# Reading an antibody interface on a DUF971 domain

## The starting design and how it sits

Our target is a DUF971 domain-containing protein from Paraburkholderia, and our binder is an antibody Fv, a heavy chain (H:) paired with a light chain (L:). Residues are numbered sequentially along each chain shown.

Target sequence: MNTPLEVRNAPDALSLVWPSGETQRFAHADLRRACPCAACRSARLGGNTLEIAEAIRVREIAPMGYGVQLVFSDGHDRGIFPWRWFEQFDARR

Starting binder: VH: EVQLVESGGGLVQPGGSLRLSCAASEFDIEDEVMSWVRQAPGKGLEWVSVIFYDDYTAYADSVKGRFTISRDSSKNTLYLQMNSLRAEDTAVYYCARLEGFGKFAYWGQGTLVTVSS VL: DIQMTQPPSPLFASVGDRVTITCRASQSILTYLAWYQQKPGKAPKLLIYKASELQSGVPSRFSGSGSETEFTLTISSLQPDDFATYYCQQAHFRPWTFGQGTKVEIK

Modelled complex:
Amino acid sequence: MNTPLEVRNAPDALSLVWPSGETQRFAHADLRRACPCAACRSARLGGNTLEIAEAIRVREIAPMGYGVQLVFSDGHDRGIFPWRWFEQFDARR
Amino acid sequence: EVQLVESGGGLVQPGGSLRLSCAASEFDIEDEVMSWVRQAPGKGLEWVSVIFYDDYTAYADSVKGRFTISRDSSKNTLYLQMNSLRAEDTAVYYCARLEGFGKFAYWGQGTLVTVSS
Amino acid sequence: DIQMTQPPSPLFASVGDRVTITCRASQSILTYLAWYQQKPGKAPKLLIYKASELQSGVPSRFSGSGSETEFTLTISSLQPDDFATYYCQQAHFRPWTFGQGTKVEIK
């Protein structure tokens, strides 16, 4: 399993740079909507649309060795994103 | 209330195998990041293995290739398959739920594995 | 691997004492450090996470401080229930590692 060389937090997106040289870019709101924590997953499976402000931002990036904890500007801090999640993420999904 | 109950520990000879179970209640185990942490008698804590939401797994170097973490969502149970056991694997094995910022907030009571000739 | 170093055990103290337990990381872990209490025959109990955040249900006499490489757990007024072993744990780098523990014993 690859670990990114760098995780960058810009005002409009989070970017990951991989050892392969590949770069991924995620809008902050997309990350917040896709948060894998139990509460967010349950809301999505129940068919509820999460009300996410367009101005939502990643406020803190906490690398945890095997993935990253993201803290969002709405106070949401429960999502642990394993590096594999980013490798498997497809915006079309 | 969240509960984690380990089982499957016991006495085993070096080279043997053992499967540990951890039954979870009050939450769906597939929705959480789950881990095994062990403690040799009279010693400190050692992280062993972790399984993430998408079944990504990672292992401590000391157990890599010998231990396999898995789960069965239909039984709400976490497993640790331990093969090629060694004396240094003797420990109490705890099931734990990993939460944000890398904290182990919920622990089971532990199950003892003794590897001895 | 990041080594987490705690002072040699035991640390002797009396009820009512202010007790400090230190933990040093071999390189900066920012604030991604947790403290656990463990009593004989019991599982560890989370006290502090993110260096200074008190876990729900933990008495306010426990506090944490520090960043980068130097961290401290403080018990402001030691109670009989606080005689136990305390572990620090970093979660910033793989593999996740614990300190060797500091046992607080009655003087």

How does the starting design sit? Both chains meet around target Tyr66. From the heavy chain, H:Trp47, H:Phe52 and H:Ala58 pack on it; from the light chain, L:Arg94 and L:Trp96 do. To one side, H:Phe101 in CDR-H3 packs on target Ala62, Gln69, Val71 and Asp77. Charge pairs frame the site: H:Asp31 with target Arg41, H:Asp54 with target Arg84, and L:Lys50 with target Glu60. L:His92 sits against target Pro63.

No laboratory measurement stands behind what follows: the structures are modelled, and whether a mutation strengthens, weakens or maintains binding is a computed judgment. Each candidate changes the parent, meaning the design currently ahead.

## CDR-H2 and CDR-H3 across the apolar patch

What if a tyrosine loses only its hydroxyl while a nearby leucine gains a charge? The candidate carries H:Y56F and H:L98D, and the predicted effect is strongly negative, so the parent stays. In the parent, H:Tyr56 packs on target Met1, Pro82 and Arg84, while H:Leu98 lies near Met64 and Ile80 with little real contact. The model finds no reliable placement for the candidate, so its new contacts cannot be read. Placing a charged aspartate near those apolar side chains may be costly, but the pair does not tell us which mutation matters more.

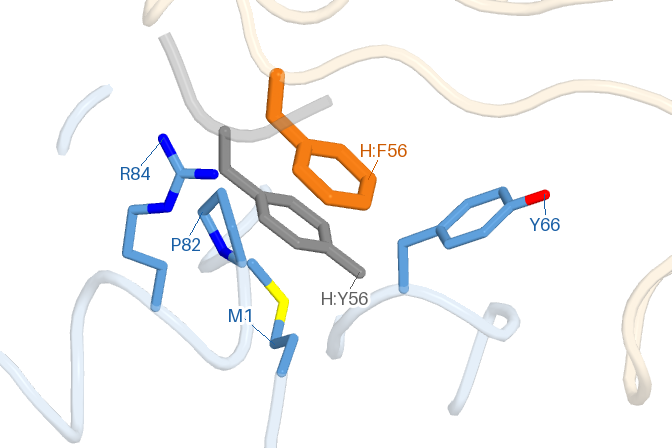
H:Y56F in close-up, with the old side chain in gray, the new one in orange, and target Met1, Tyr66, Pro82 and Arg84 in blue. The close-ups each come from a single predicted structure, whose polar contacts are dashed; the text goes by what most predictions agree on, which may be fewer bonds.

Now trade one phenylalanine for a polar side chain and give another a hydroxyl: H:F52N with H:F101Y. What should we expect? A predicted gain, and this candidate becomes the parent. H:Phe52 packed on target Tyr66, Ile80 and Pro82; H:Asn52 keeps touching Tyr66 and Pro82 and adds hydrogen bonds to Tyr66 and to the backbone of Ile80. H:Tyr101 gives up Val71 and Asp77 but hydrogen-bonds to Glu60, while its own backbone bonds to Gln69. Polar groups that find partners at the edge of an apolar patch plausibly help, though the credit is shared.

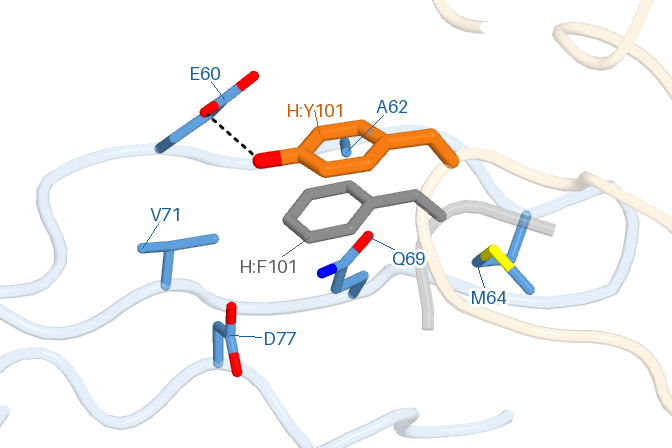
H:F101Y in close-up, with target Glu60, Ala62, Met64, Gln69, Val71 and Asp77.

## CDR-L3 beside Pro63 and Gly65

Can the histidine facing a proline become an acid? With L:H92D alone, the candidate is predicted to be very harmful, and the parent is kept. L:His92 packs on target Pro63, whereas the aspartate version yields no trustworthy pose. A likely reason is that a small, negatively charged side chain is a poor match for the apolar proline that the histidine ring covers.

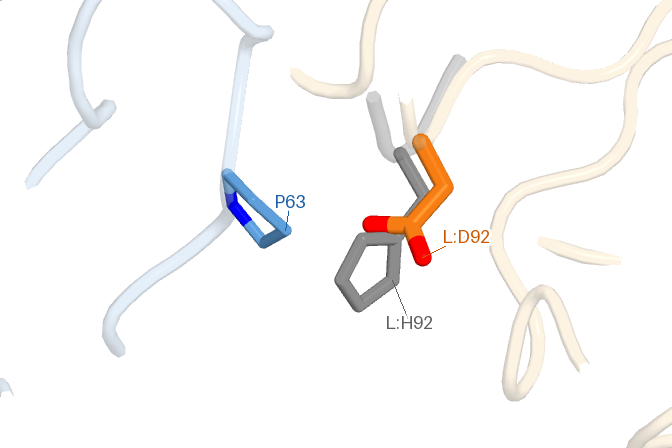
L:H92D in close-up, with target Pro63.

Two positions along the same loop, L:Arg94 packs on target Gly65. Does it need its charge? Take L:R94L by itself: the mutation is predicted to be helpful, and the leucine is carried forward. L:Leu94 packs on both Gly65 and Tyr66, and L:His92 regains a side-chain hydrogen bond to the backbone of Pro63. Some contacts elsewhere fade, including L:Tyr32 on Pro63. An apolar side chain probably suits this spot beside the Tyr66 ring better than a charged one.

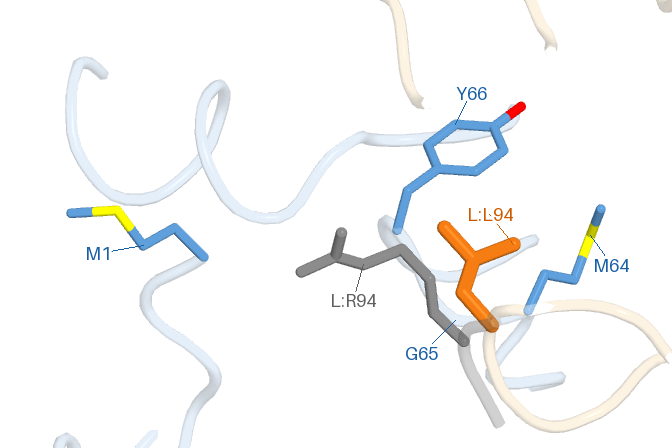
L:R94L in close-up, with target Met1, Met64, Gly65 and Tyr66.

## Both chains around Tyr66

Suppose we put an acid near target Arg84 and a leucine against Pro63, using H:Y56D and L:H92L together. Would opposite charges attract? The candidate is expected to reduce affinity severely, and the parent holds. H:Tyr56 had packed on target Tyr66, Pro82 and Arg84; L:His92 had packed on Pro63 and hydrogen-bonded to its backbone. No dependable pose shows the aspartate using Arg84. Losing a broad aromatic side chain and a hydrogen-bonding one may both hurt, but the result cannot be divided between them.

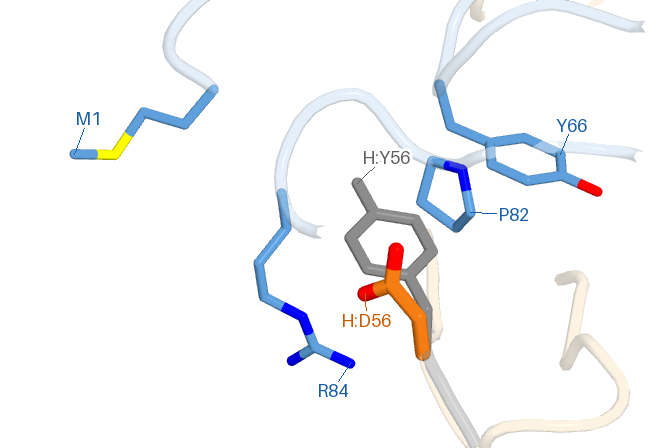
H:Y56D in close-up, the variant laid onto the earlier design's pose, with target Met1, Tyr66, Pro82 and Arg84.

What does a valine do under an aromatic ring, and could a glutamine do it instead? H:V50Q is a single mutation, so the answer is clean: a large predicted loss, with the parent unchanged. H:Val50 packs on target Tyr66, and with glutamine the modelled complex no longer settles with confidence. The likely cost is placing a polar amide where a compact apolar side chain met the ring.

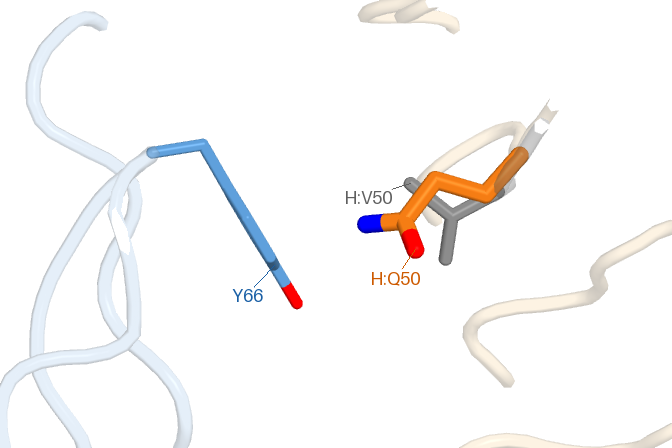
H:V50Q in close-up, with target Tyr66.

Next, leucine goes in at two heavy-chain positions, H:D55L and H:Y101L. Is more greasy surface better? Here the predicted effect is negative, and the parent remains. H:Asp55 had only a marginal contact with target Arg84, and H:Leu55 makes no steady one. H:Leu101 keeps the backbone hydrogen bond to Gln69 and packs there, but loses the tyrosine's hydrogen bond to Glu60 and its packing on Glu60 and Ala62. Leucine has no hydroxyl to offer Glu60, which may explain part of the loss.

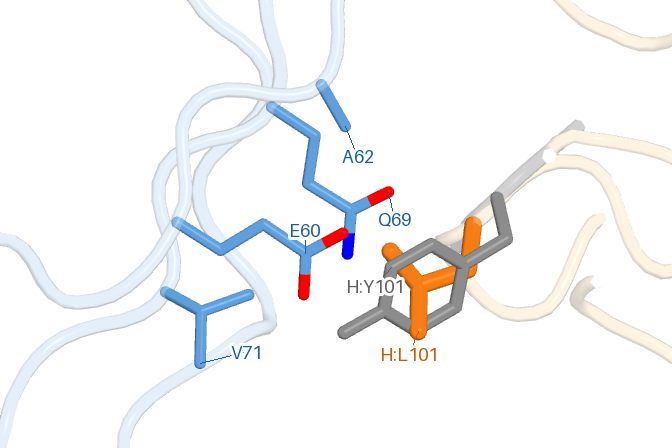
H:Y101L in close-up, with target Glu60, Ala62, Gln69 and Val71.

Can CDR-H1 take an aromatic residue while CDR-L3 gives up its side chain? H:D31Y and L:L94G together are predicted to be harmful, leaving the parent in place. H:Tyr31 keeps the packing on target Ala38 and the backbone hydrogen bond to Arg78. On the light chain, however, L:Gly94 hardly meets Gly65 and no longer packs on Tyr66, while L:His92 loses its hydrogen bonds to Pro63 and Gly65. The missing leucine side chain is a plausible contributor, though H:D31Y is not cleared.

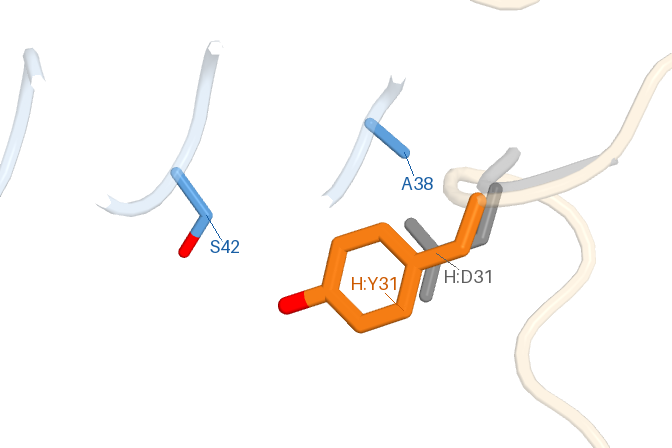
H:D31Y in close-up, with target Ala38 and Ser42.

## Polar partners and aromatic bulk

What if both chains gain large aromatic side chains, through H:N52W and L:H92F? The predicted loss is large, and the parent stands. H:Asn52 hydrogen-bonds to and packs on target Tyr66; L:His92 hydrogen-bonds to the Pro63 backbone. Neither replacement can be placed with confidence. Indole and phenyl rings cannot reproduce all the polar options of asparagine and histidine, but the pairing hides which substitution costs more.

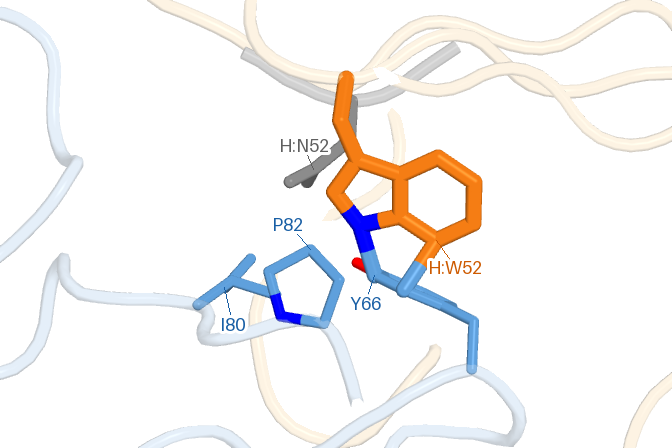
H:N52W in close-up, with target Tyr66, Ile80 and Pro82.

Could H:E32Y swap a charge pair for a ring while H:Y101K offers a positive charge near target Glu60? This combination is expected to reduce affinity, so the parent is retained. H:Glu32 forms a salt bridge with Arg78; H:Tyr32 only packs on it. H:Lys101 keeps the backbone hydrogen bond to Gln69, but the model shows no side-chain contact with Glu60. Losing a matched charge pair and the tyrosine's contacts fits the result, without ranking the two.

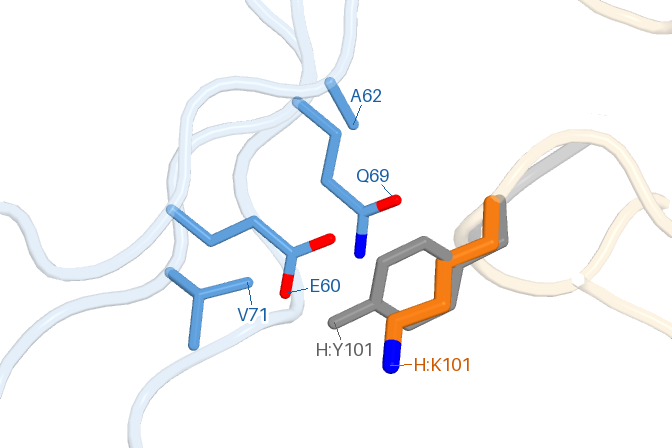
H:Y101K in close-up, with target Glu60, Ala62, Gln69 and Val71.

What can a bare alanine position become? Try H:A58F, accompanied by L:F93L. A large predicted gain follows, and this candidate becomes the parent. H:Ala58 had no steady target contact; H:Phe58 packs on target Met1, Tyr66 and Pro82. L:Leu93, like the phenylalanine before it, merely grazes Gly65. Nearby, H:Asp54 now pairs with Arg41, and H:Tyr56 reaches Trp85 and Gln88. The new aromatic packing is the likelier source of the gain, although L:F93L was never tested apart from it.

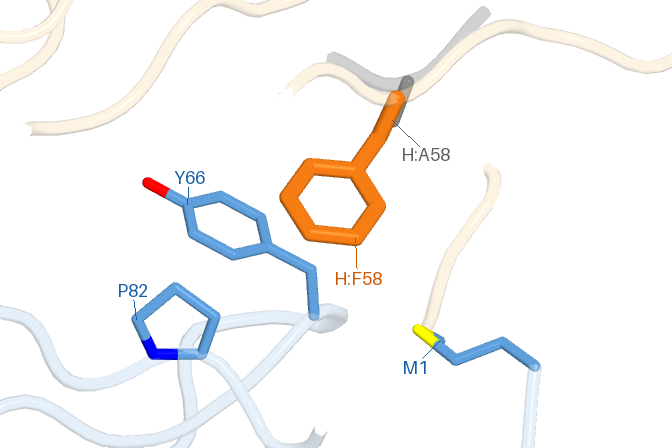
H:A58F in close-up, with target Met1, Tyr66 and Pro82.

With H:Phe58 in place, is H:Tyr56 still needed? H:Y56A asks this alone, and the predicted effect is negative; the tyrosine stays. It packs on target Pro82, Arg84 and Trp85 and hydrogen-bonds to Gln88, whereas H:Ala56 only skims Pro82. The salt bridge from H:Asp54 to Arg41 also disappears. Alanine is probably too small to replace the ring and has no hydroxyl.

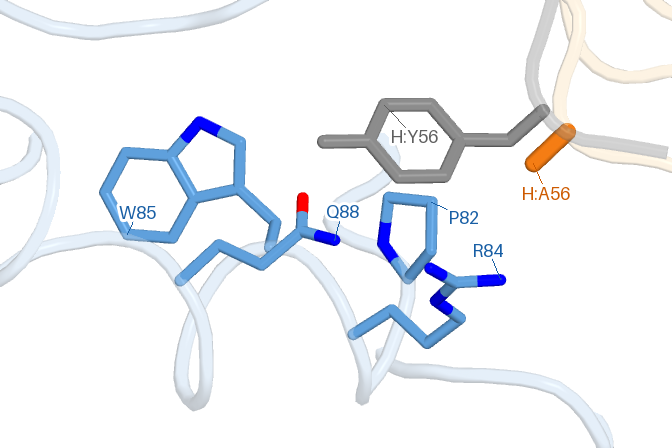
H:Y56A in close-up, with target Pro82, Arg84, Trp85 and Gln88.

And if H:Asn52 returns to the phenylalanine of the starting design? H:N52F, tested alone, is predicted to be very harmful, and the parent is unchanged. The asparagine hydrogen-bonds to target Tyr66 and to the Ile80 backbone; phenylalanine cannot, and no confident arrangement emerges. The starting design did accommodate Phe52, but without Phe58 nearby, so the surroundings may matter too.

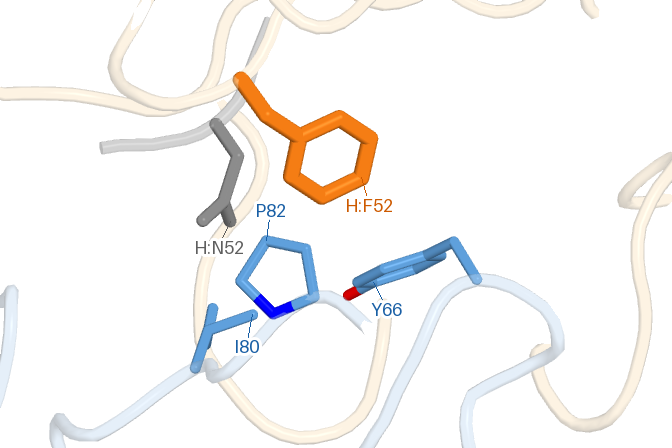
H:N52F in close-up, with target Tyr66, Ile80 and Pro82.

## The outer contacts revisited

Does a larger apolar side chain at L:94 do more than leucine? The candidate joins L:L94F to H:D31Y. It brings a predicted loss, and the parent remains. Yet L:Phe94 keeps Gly65 and Tyr66 and adds target Met1, while H:Tyr31 preserves its contacts with Ala38 and Arg78. The contacts do not explain this result, a useful warning that added contact need not mean better predicted binding.

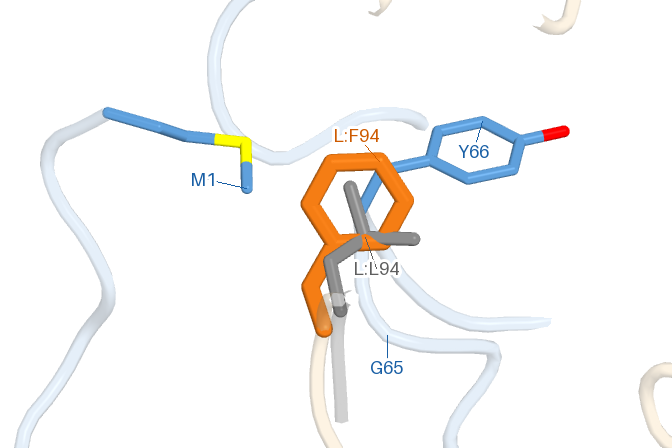
L:L94F in close-up, with target Met1, Gly65 and Tyr66.

Can amides stand in for an acid and a ring? With H:E32N and L:Y32Q, the candidate is predicted to be harmful, and the parent keeps its place. H:Asn32 loses the salt bridge to target Arg78. L:Gln32 hydrogen-bonds to the Pro63 backbone but gives up the tyrosine's packing on Ala62 and Pro63. Neutralizing the acid may weaken the match to Arg78, though the light-chain change could contribute as much.

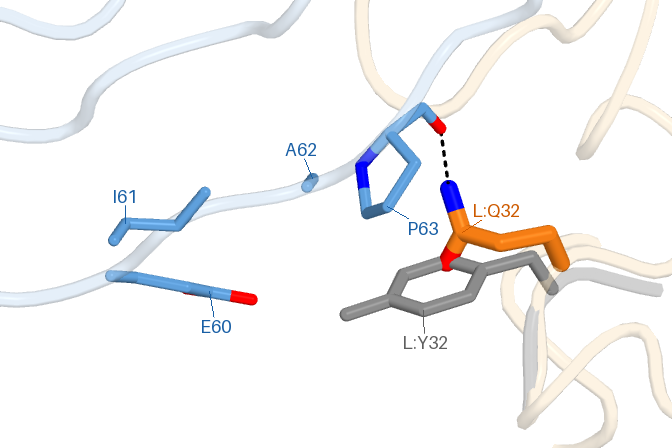
L:Y32Q in close-up, with target Glu60, Ile61, Ala62 and Pro63.

Finally, can an acid grow longer while H:101 turns apolar, with H:D54E and H:Y101L? The predicted effect is negative, so the parent survives. H:Glu54 keeps the salt bridge to target Arg41 and packs on it as well. H:Leu101 again lacks the hydrogen bond to Glu60 and the packing on Ala62, making its lost polar contact the more visible suspect.

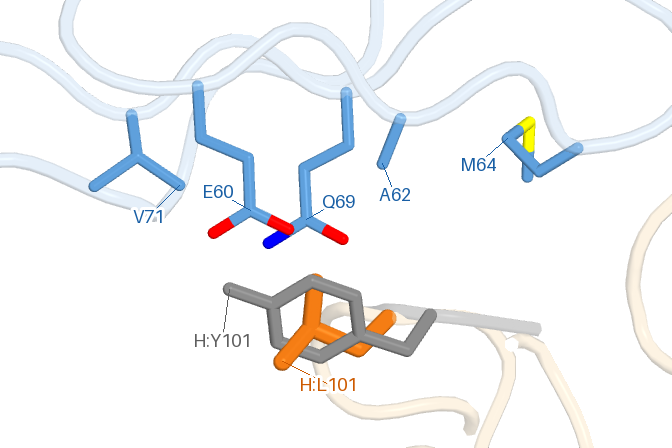
H:Y101L in close-up, with target Glu60, Ala62, Met64, Gln69 and Val71.

## What this target wants from a binder

The best design overall is the parent that came from H:A58F with L:F93L. It also carries H:F52N, H:F101Y and L:R94L, and its predicted gain over the starting design is large.

Final binder: VH: EVQLVESGGGLVQPGGSLRLSCAASEFDIEDEVMSWVRQAPGKGLEWVSVINYDDYTFYADSVKGRFTISRDSSKNTLYLQMNSLRAEDTAVYYCARLEGYGKFAYWGQGTLVTVSS VL: DIQMTQPPSPLFASVGDRVTITCRASQSILTYLAWYQQKPGKAPKLLIYKASELQSGVPSRFSGSGSETEFTLTISSLQPDDFATYYCQQAHLLPWTFGQGTKVEIK

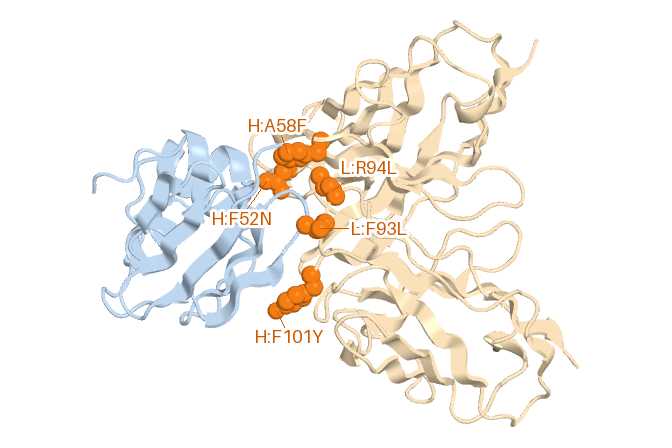
The whole final complex, with the target in pale blue, the binder in pale orange, and the side chains that differ from the start as orange spheres.

What do the predictions favor? Around target Tyr66, they favor a compact apolar residue at H:50, an asparagine at H:52 and leucine at L:94. Phenylalanine at H:58 is a promising way to cover Met1, Tyr66 and Pro82. At H:56, tyrosine serves the Pro82, Arg84, Trp85 and Gln88 edge; alanine alone is predicted to be worse.

At H:101, tyrosine joins polar and apolar contacts near Glu60 and Ala62; leucine and lysine both appear in losing pairs. Histidine at L:92 suits Pro63, with aspartate clearly disfavored on its own and leucine and phenylalanine suspect only in combination. Acids at H:32 and H:54 match Arg78 and Arg41, while L:Lys50 pairs with Glu60 throughout the accepted designs.

The predictions advise against a polar amide at H:50 or a return to phenylalanine at H:52 in the final setting. They also caution against judging by contact alone: H:D31Y keeps its local contacts, yet both candidates carrying it are predicted to lose, each alongside a change at L:94.